Shaping a minibinder against RuvC

The starting design is a 67-residue minibinder whose three helices lie against helices and loops of RuvC, the crossover junction endodeoxyribonuclease. Every structure and binding outcome here is a computational prediction, with no assay behind it.

The target sequence: MRILGIDPGIERTGWAVIDASRGASKALAYDCIMTGRGLPLETRLVTIFTSLRRIIKTHKPRQSAIEKLYFSANVKTALTVGHARGVVLLALALENLPVFHYNPLEIKLAVSGYGRADKSQVKKMVNFLLHLDAQIKIDDVSDALAVALTHAAIKKPE

The starting binder: MDAEDRAFEALHDRVEKVLYSDDPGGPKAEAEKEELYREWKRLRRRQIRRLFRRGGFPEFLRRLLRN

Here is the predicted structure of the unmutated complex.
């Protein structure tokens, strides 16, 4: 079964499609949707929306996974991620793709094994679990892979 | 840092060593990765059982324990 993982952001939206199986998961495709800071917000949101719908139609995932929005002391960051997250959720809904939500602790437990894991440890375990030949250079892509792996770890095999 | 945290840190260090080894795709590295994967699953199951006793995330933890 193919799972689409997403790490929303206005400037960078990480996405990854993995094929989940009982023995191991495989990364099928992953990249980052980039938008320029000089563009109007509405143009950046359209770019995220249209790009994500094209990714879904190309790779045909059956389910999607996204990190829960955690409210932080930085309200500006939370609002910015909220805009991107809303557009992502809309695209998923229009493509009839079930959406599953995971908090940071759930992701750390599933991918690293313990909740105090730092970001570097999560990134290493993503590479390890997916047998990636090259180190992932964009953190947003690694985060999208991590949330997809989290869903794969708790999804019952069909 | 308790004993479980130390076990995970040691395992993550071994994972890093294999990923950055001279031949990470070679048969010696692949055999080490399989051993590390089995050990990691065992430690994660043990950690999940500890968290279960503390009452956090019961449905997520149940599903994670089964996989």
């Amino acid at each position: 079964m193919r799972i689409l993982g997403i790490d929303p952001g206005i400037e960078r939206t990480g996405w990854a499609v993995i094929d989940a199986s009982r023995g191991a998961s495989k990364a099928l495709a992953y990249d980052c949707i980039m938008t320029g800071r000089g563009l109007p917000l509405e143009t950046r949101l359209v770019t995220i929306f249209t790009s994500l719908r094209r990714i879904i139609k190309t790779h045909k995932p059956r389910q999607s996974a996204i990190e829960k929005l955690y409210f932080s002391a930085n309200v500006k960051t939370a609002l910015t991620v909220g805009h991107a997250r809303g557009v992502v959720l809309l695209a998923l809904a229009l493509e009839n793709l079930p959406v599953f939500h995971y908090n940071p602790l759930e992701i750390k437990l599933a991918v690293s094994g313990y909740g105090r894991a730092d970001k570097s440890q999560v990134k290493k375990m993503v590479n390890f679990l997916l047998h990636l030949d090259a180190q992932i250079k964009i953190d947003d892509v690694s985060d999208a892979l991590a949330v997809a792996l989290t869903h794969a770890a708790i999804k019952k095999p069909e | 840092m308790d004993a479980e945290d130390r076990a995970f840190e040691a395992l993550h260090d071994r994972v890093e060593k294999v990923l950055y080894s001279d031949d990470p795709g070679g048969p010696k590295a692949e055999a080490e990765k399989e051993e590390l994967y089995r050990e990691w699953k065992r430690l994660r199951r043990r950690q999940i059982r500890r968290l279960f006793r503390r009452g956090g995330f019961p449905e997520f933890l149940r599903r994670l324990l089964r996989n």

Below, residues numbered above 100 belong to RuvC, and the rest to the binder. The binder's first helix runs from RuvC's Tyr114 to Phe128, its second stretches from Phe128 back to Leu109, and its third rests against Ile154. Each candidate adds two mutations to the best design so far, and they carry forward only if it improves.

Is binding likely to suffer with phenylalanine in place of Leu36 and glycine in place of Arg44? On the second helix, Leu36 touches Phe128, while Arg44 meets Gly113 and hydrogen-bonds to Ala110's backbone. Yes, the prediction is far worse, with no reliable bound pose. Glycine cannot make that bond and may loosen the helix, though the bulkier phenylalanine could share the blame.

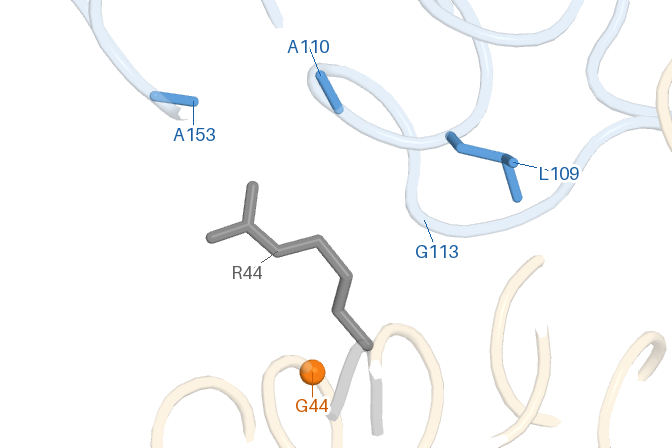
Glycine in place of Arg44, overlaid on the earlier pose near RuvC's Ala110 and Gly113, with the old residue gray, the new orange and the target blue. These views use one predicted model apiece and draw its polar contacts as dashes; the text follows the consensus of the predictions, so the two can differ.

How is recognition altered by isoleucine in place of Asp5 and serine in place of Glu9? On the first helix, Asp5 touches Tyr114 and forms a salt bridge with Arg116, while Glu9 grazes Tyr114 and Gln121. Predicted recognition is about the same. Ile5 gives up the bridge, but Ser9 and His12 gain hydrogen bonds to Gln121, perhaps compensating.

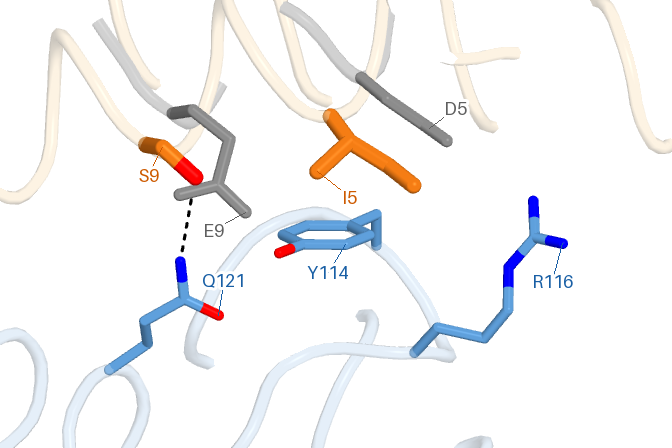
Isoleucine in place of Asp5 and serine in place of Glu9, beside RuvC's Tyr114, Arg116 and Gln121.

Any binding penalty from asparagine in place of Val15 and lysine in place of Tyr37? Val15 sits against Met125 and Phe128, and Tyr37 against Phe128 and Leu129. Yes, a large predicted penalty. No convincing pose emerges, probably because this hydrophobic patch makes a poor home for polar or charged groups.

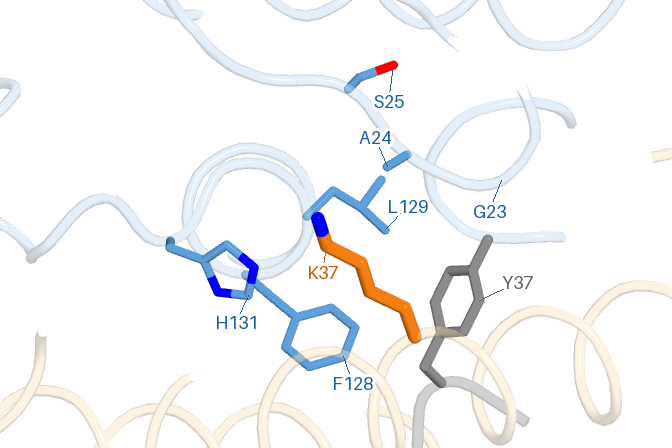
Lysine in place of Tyr37, near RuvC's Phe128 and Leu129.

Is affinity gained or lost with leucine in place of Arg44 and lysine in place of Leu64? Arg44 bonds to Ala110's backbone, and Leu64, on the third helix, nestles among Leu109, Ala110 and Ile154. Predicted affinity falls, and the binder's placement becomes uncertain. Leucine's side chain cannot hydrogen-bond and lysine brings charge to a greasy spot, so either could be responsible.

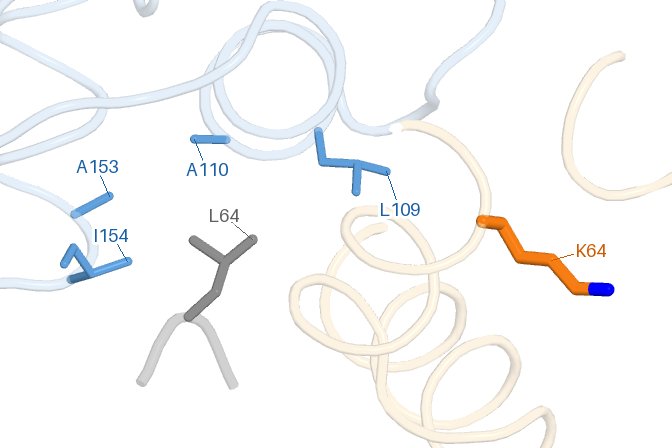
Lysine in place of Leu64, overlaid on the earlier pose beside RuvC's Leu109, Ala110 and Ile154.

Would valine in place of Phe8 and tyrosine in place of Glu16 hurt the interaction? Phe8 covers the loop residues Gly113 and Tyr114, and Glu16 forms a salt bridge with Lys124. Yes, the pair is predicted to hurt. Without a dependable pose the cause is unclear, but valine may cover the loop less well than a flat ring.

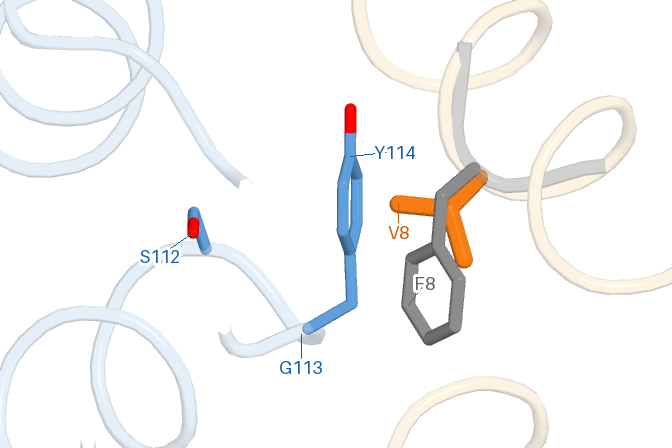
Valine in place of Phe8, by RuvC's Ser112, Gly113 and Tyr114.

What happens to recognition with lysine in place of His12 and glutamine in place of Arg44? His12 bonds to Ser112's backbone amid Tyr114, Gln121 and Met125, while Arg44 bonds to Ala110's. Modelled recognition worsens sharply, leaving no trustworthy pose. Lysine's charge may be costly to bury, and glutamine may fall short of Ala110.

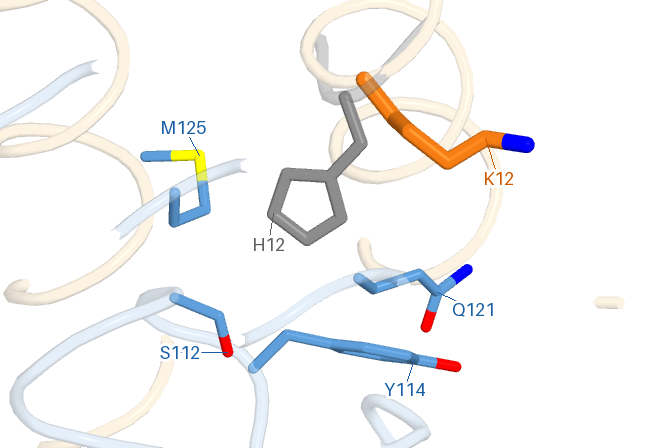
Lysine in place of His12, among RuvC's Ser112, Tyr114, Gln121 and Met125.

Is there a cost to glutamate in place of Asp5 and asparagine in place of Phe57? Asp5 contacts Tyr114 and Arg116, and Phe57, in a binder loop, leans on Leu105. None; predicted binding improves greatly, making this the best design so far. Glu5 keeps the salt bridge and also lies along Arg116, while Asn57 hydrogen-bonds to Glu106. The longer reach, the new polar pairing or both may explain the gain.

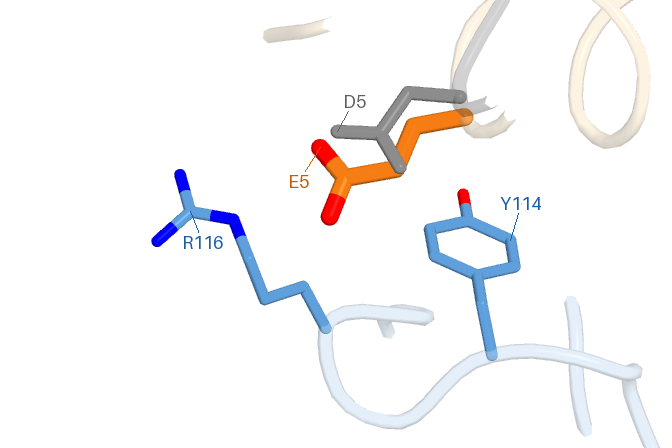
Glutamate in place of Asp5, beside RuvC's Tyr114 and Arg116.

Does affinity rise or fall with leucine in place of Phe60 and glutamine in place of Asn67? Phe60, on the third helix, touches Tyr102, Glu106, Thr150 and Ile154, and the terminal Asn67 bonds to Ala153's backbone. Computed affinity falls steeply. Gln67 keeps its bond, but Leu60 loses Tyr102 and Thr150. Trp40 and Arg44 also lose their bonds to RuvC's backbone, suggesting a wider shift.

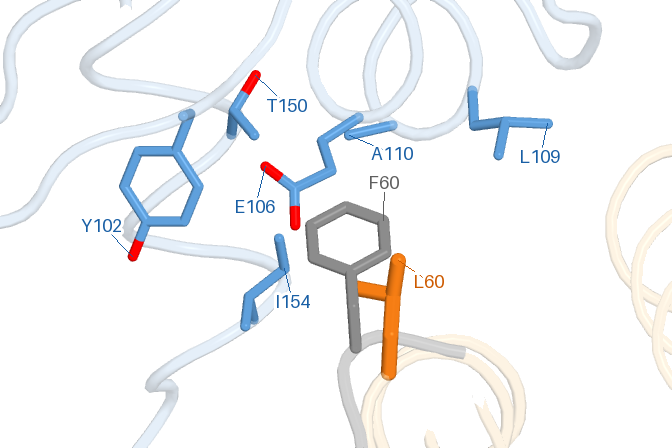
Leucine in place of Phe60, near RuvC's Tyr102, Glu106, Thr150 and Ile154.

Are phenylalanine in place of His12 and glutamate in place of Gly56 likely to do harm? His12 bonds to Ser112's backbone and touches Gln121 and Met125, while the loop residue Gly56 has no lasting target contact. No, they should actually help, and both join the best design so far. Phe12 gives up the bond but keeps those neighbours and adds Tyr114 and Ala117. Glu56 finds no steady partner, so the ring's fuller fit is the likelier, though unproven, cause.

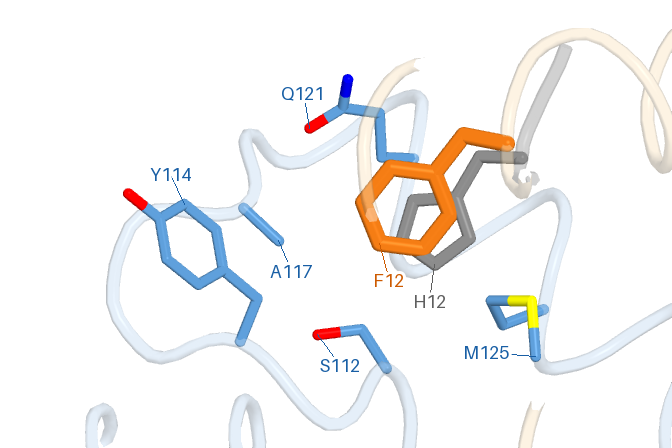
Phenylalanine in place of His12, among RuvC's Ser112, Tyr114, Ala117, Gln121 and Met125.

How does recognition respond to asparagine in place of Trp40 and leucine in place of Gln47? On the second helix, Trp40 bonds to Ser112's backbone and presses against Met125 and Leu129, while Gln47 skims Gly113 and Tyr114. Predicted recognition is far worse. Leu47 reaches Tyr114, and Asn40 keeps the bond but loses the packing, which suggests that tryptophan's broad surface matters.

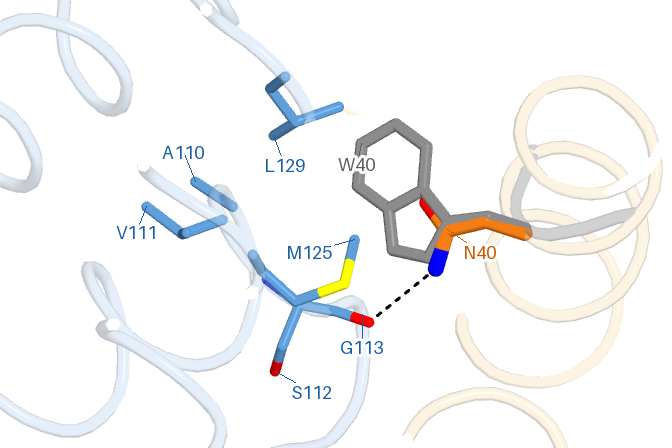
Asparagine in place of Trp40, near RuvC's Ser112, Met125 and Leu129.

Any penalty for aspartate in place of Glu16 and leucine in place of Tyr37? Glu16 pairs with Lys124, and Tyr37 covers Phe128 and Leu129. None is predicted, and no real bonus either. Asp16 preserves the salt bridge, and Leu37 holds Phe128 while releasing Leu129, so a smaller hydrophobic residue seems adequate here.

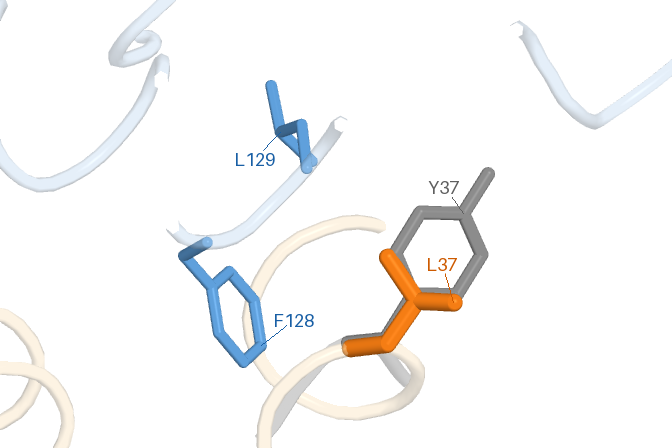
Leucine in place of Tyr37, beside RuvC's Phe128 and Leu129.

With Phe12 and Glu56 now present, is affinity gained or lost from leucine in place of Phe60 and glutamine in place of Asn67? Phe60 still spans Tyr102, Glu106, Thr150 and Ile154, and Asn67 still holds Ala153. Expected affinity drops. Leu60 again misses Tyr102 and Thr150, Gln67 lets go of Ala153, and Asn57 loses its bond to Glu106. Either mutation could be loosening this end.

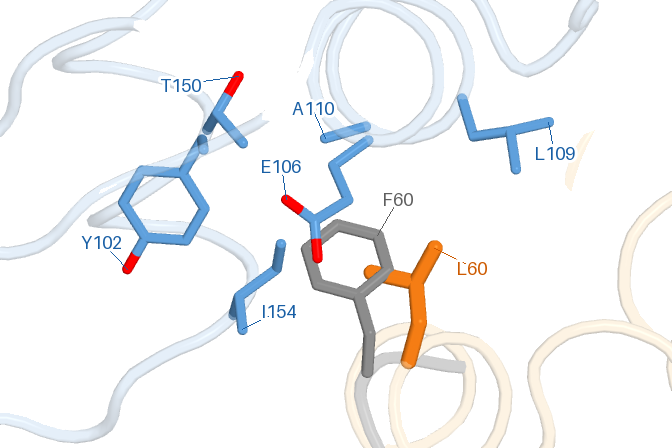
Leucine in place of Phe60, with RuvC's Tyr102, Glu106, Thr150 and Ile154.

Might glycine in place of Glu5 and asparagine in place of Phe60 weaken the interaction? Glu5 currently hydrogen-bonds to Tyr114, and Phe60 occupies the same site by Tyr102 and Ile154. No, predicted binding stays about level. Gly5 only brushes Tyr114, while Asn60 touches Ile154 and bonds to Glu106 as Asn57 lets go. A polar contact can apparently stand in for the ring, so lost bulk alone does not explain the Leu60 candidates.

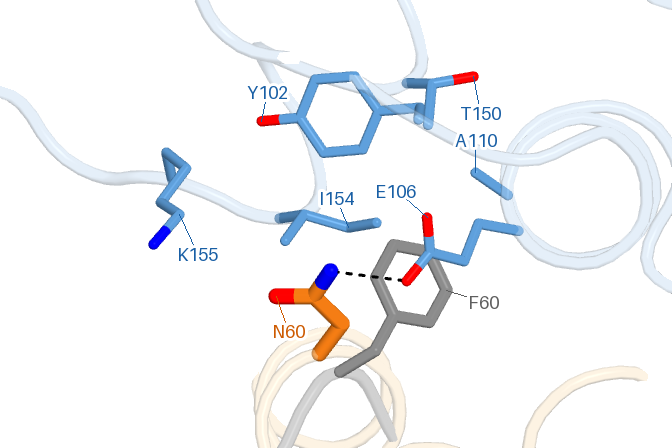
Asparagine in place of Phe60, near RuvC's Tyr102, Glu106 and Ile154.

How do alanine in place of Phe12 and phenylalanine in place of Leu36 change recognition? Phe12 fills the space between the Tyr114 loop and Met125, and Leu36 touches Phe128. Computed recognition deteriorates badly. Phe36 still meets Phe128, but Ala12 contacts only Lys124, and Val15 loses Met125. Emptying that space probably lets the first helix shift.

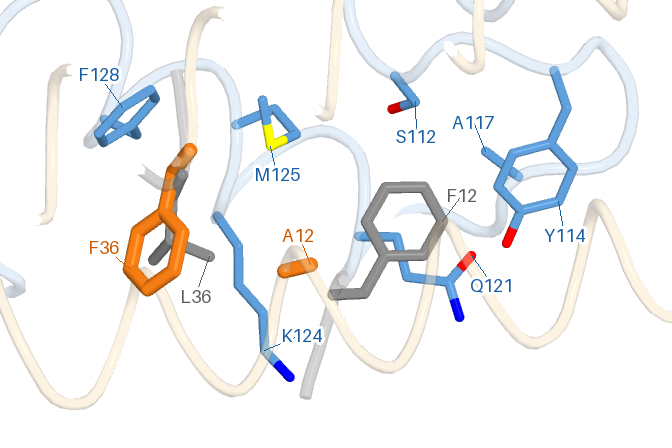
Alanine in place of Phe12 and phenylalanine in place of Leu36, with RuvC's Tyr114, Lys124, Met125 and Phe128.

Does binding pay a price for threonine in place of Phe12 and isoleucine in place of Tyr20? Phe12 contacts Ser112, Tyr114, Ala117, Gln121 and Met125, while Tyr20 rests on Ala134. Yes, there is a predicted penalty. Thr12 retains only Gln121 and Met125, and Ile20 has no stable partner, so reduced packing at either site is a plausible cause.

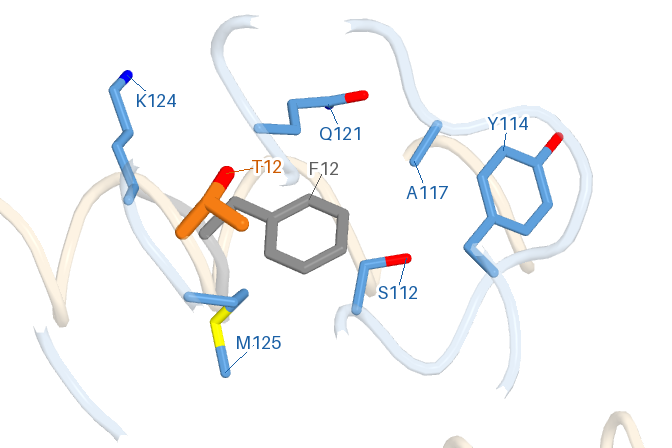
Threonine in place of Phe12, near RuvC's Tyr114, Gln121 and Met125.

Which way does affinity move with phenylalanine in place of Leu19 and serine in place of Gln47? Leu19 lies against Lys124, and Gln47 grazes Gly113 and Tyr114. Modelled affinity declines. Ser47 bonds to Gly113's backbone, Phe19 switches to Asn127 and Phe128, and Val15 loses Met125. The larger ring may nudge the first helix out of position.

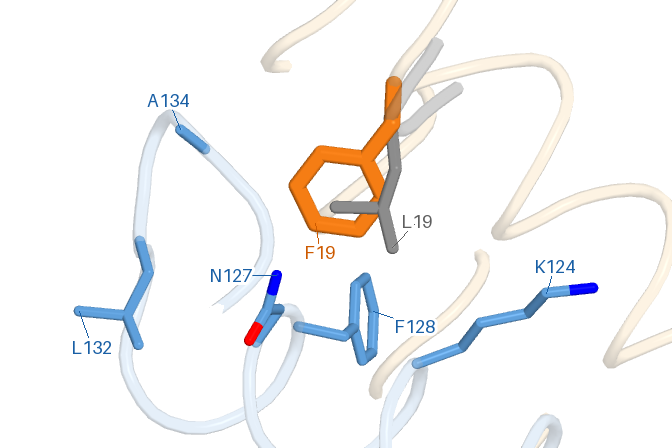
Phenylalanine in place of Leu19, beside RuvC's Lys124, Asn127 and Phe128.

Is the interaction likely to suffer with glycine in place of Glu16 and glutamate in place of Arg66? Glu16 forms a salt bridge with Lys124, while Arg66, on the third helix, makes no consistent target contact. No, binding is predicted to improve, and both mutations are kept. Gly16 hardly reaches Lys124, but Glu66 pairs with Lys156, Leu19 gains Phe128 and Ile48 gains Leu109. The new charge pairing and packing may outweigh the lost bridge.

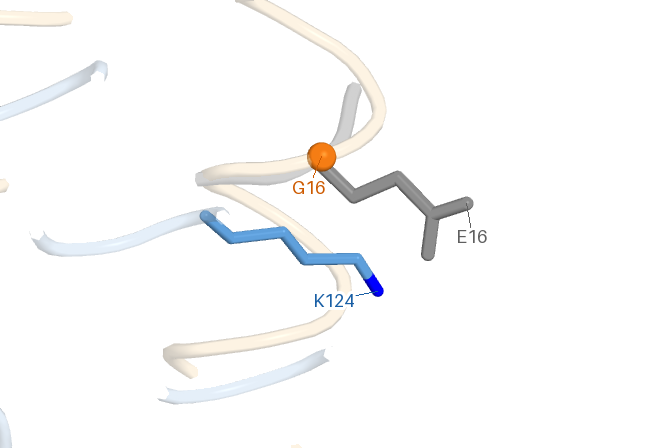
Glycine in place of Glu16, next to RuvC's Lys124.

What do methionine in place of Leu36 and histidine in place of Trp40 do to recognition? Leu36 touches Phe128, and Trp40 spans Ser112, Met125 and Leu129. Predicted recognition worsens. Met36 keeps Phe128, while His40 retains Met125 and the bond to Ser112's backbone but loses Leu129, again pointing to a need for the larger ring.

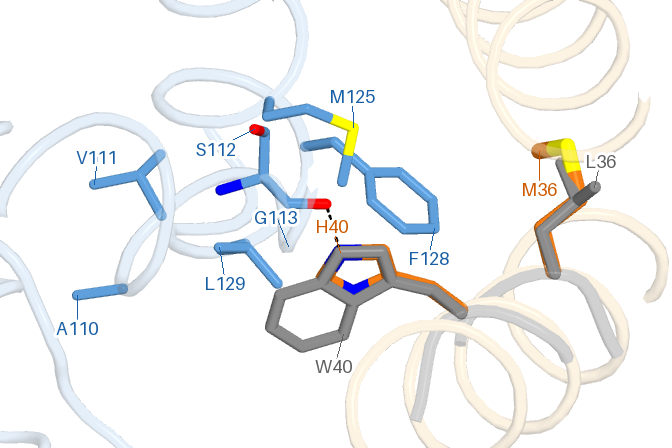
Histidine in place of Trp40 and methionine in place of Leu36, near RuvC's Ser112, Met125, Phe128 and Leu129.

The best design overall carries Glu5, Phe12, Gly16, Glu56, Asn57 and Glu66. It has a confidently modelled interface and is predicted to bind far better than the start.

Its sequence: MDAEERAFEALFDRVGKVLYSDDPGGPKAEAEKEELYREWKRLRRRQIRRLFRRGENPEFLRRLLEN

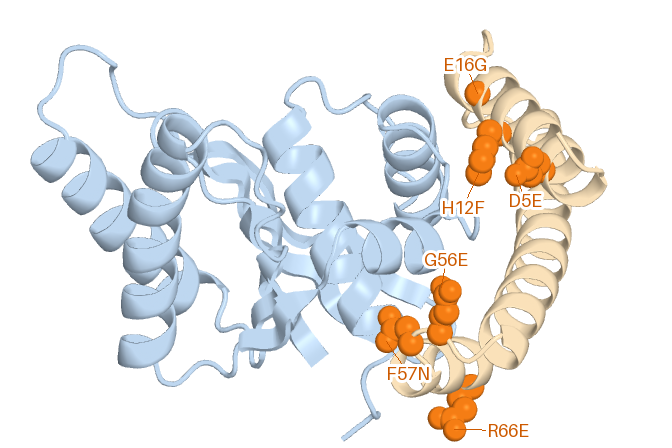
The final complex, with RuvC pale blue, the binder pale orange and the side chains that differ from the start as orange spheres.

Since mutations come in pairs, lessons about single positions are inferences. The predictions favor a hydrophobic centre, with large aromatic rings at binder positions 12 and 40 against RuvC's Ser112 and Met125. Around it, Val15, Leu19, Leu36 and tyrosine or leucine at 37 cover Phe128, Phe8 lies over the Tyr114 loop, Arg44 holds Ala110's backbone, and Leu64 sits between Leu109 and Ile154.

At the edges, they favor polar partners: glutamates at 5 and 66 for RuvC's Arg116 and Lys156, and asparagine at 57 for Glu106. Positions 5 and 16 are forgiving, and 60 accepts phenylalanine or asparagine. They disfavor shrinking the rings at 8, 12 or 40, replacing Arg44, enlarging Leu19, combining Leu60 with Gln67, and putting lysine into the hydrophobic contacts at 12, 37 or 64.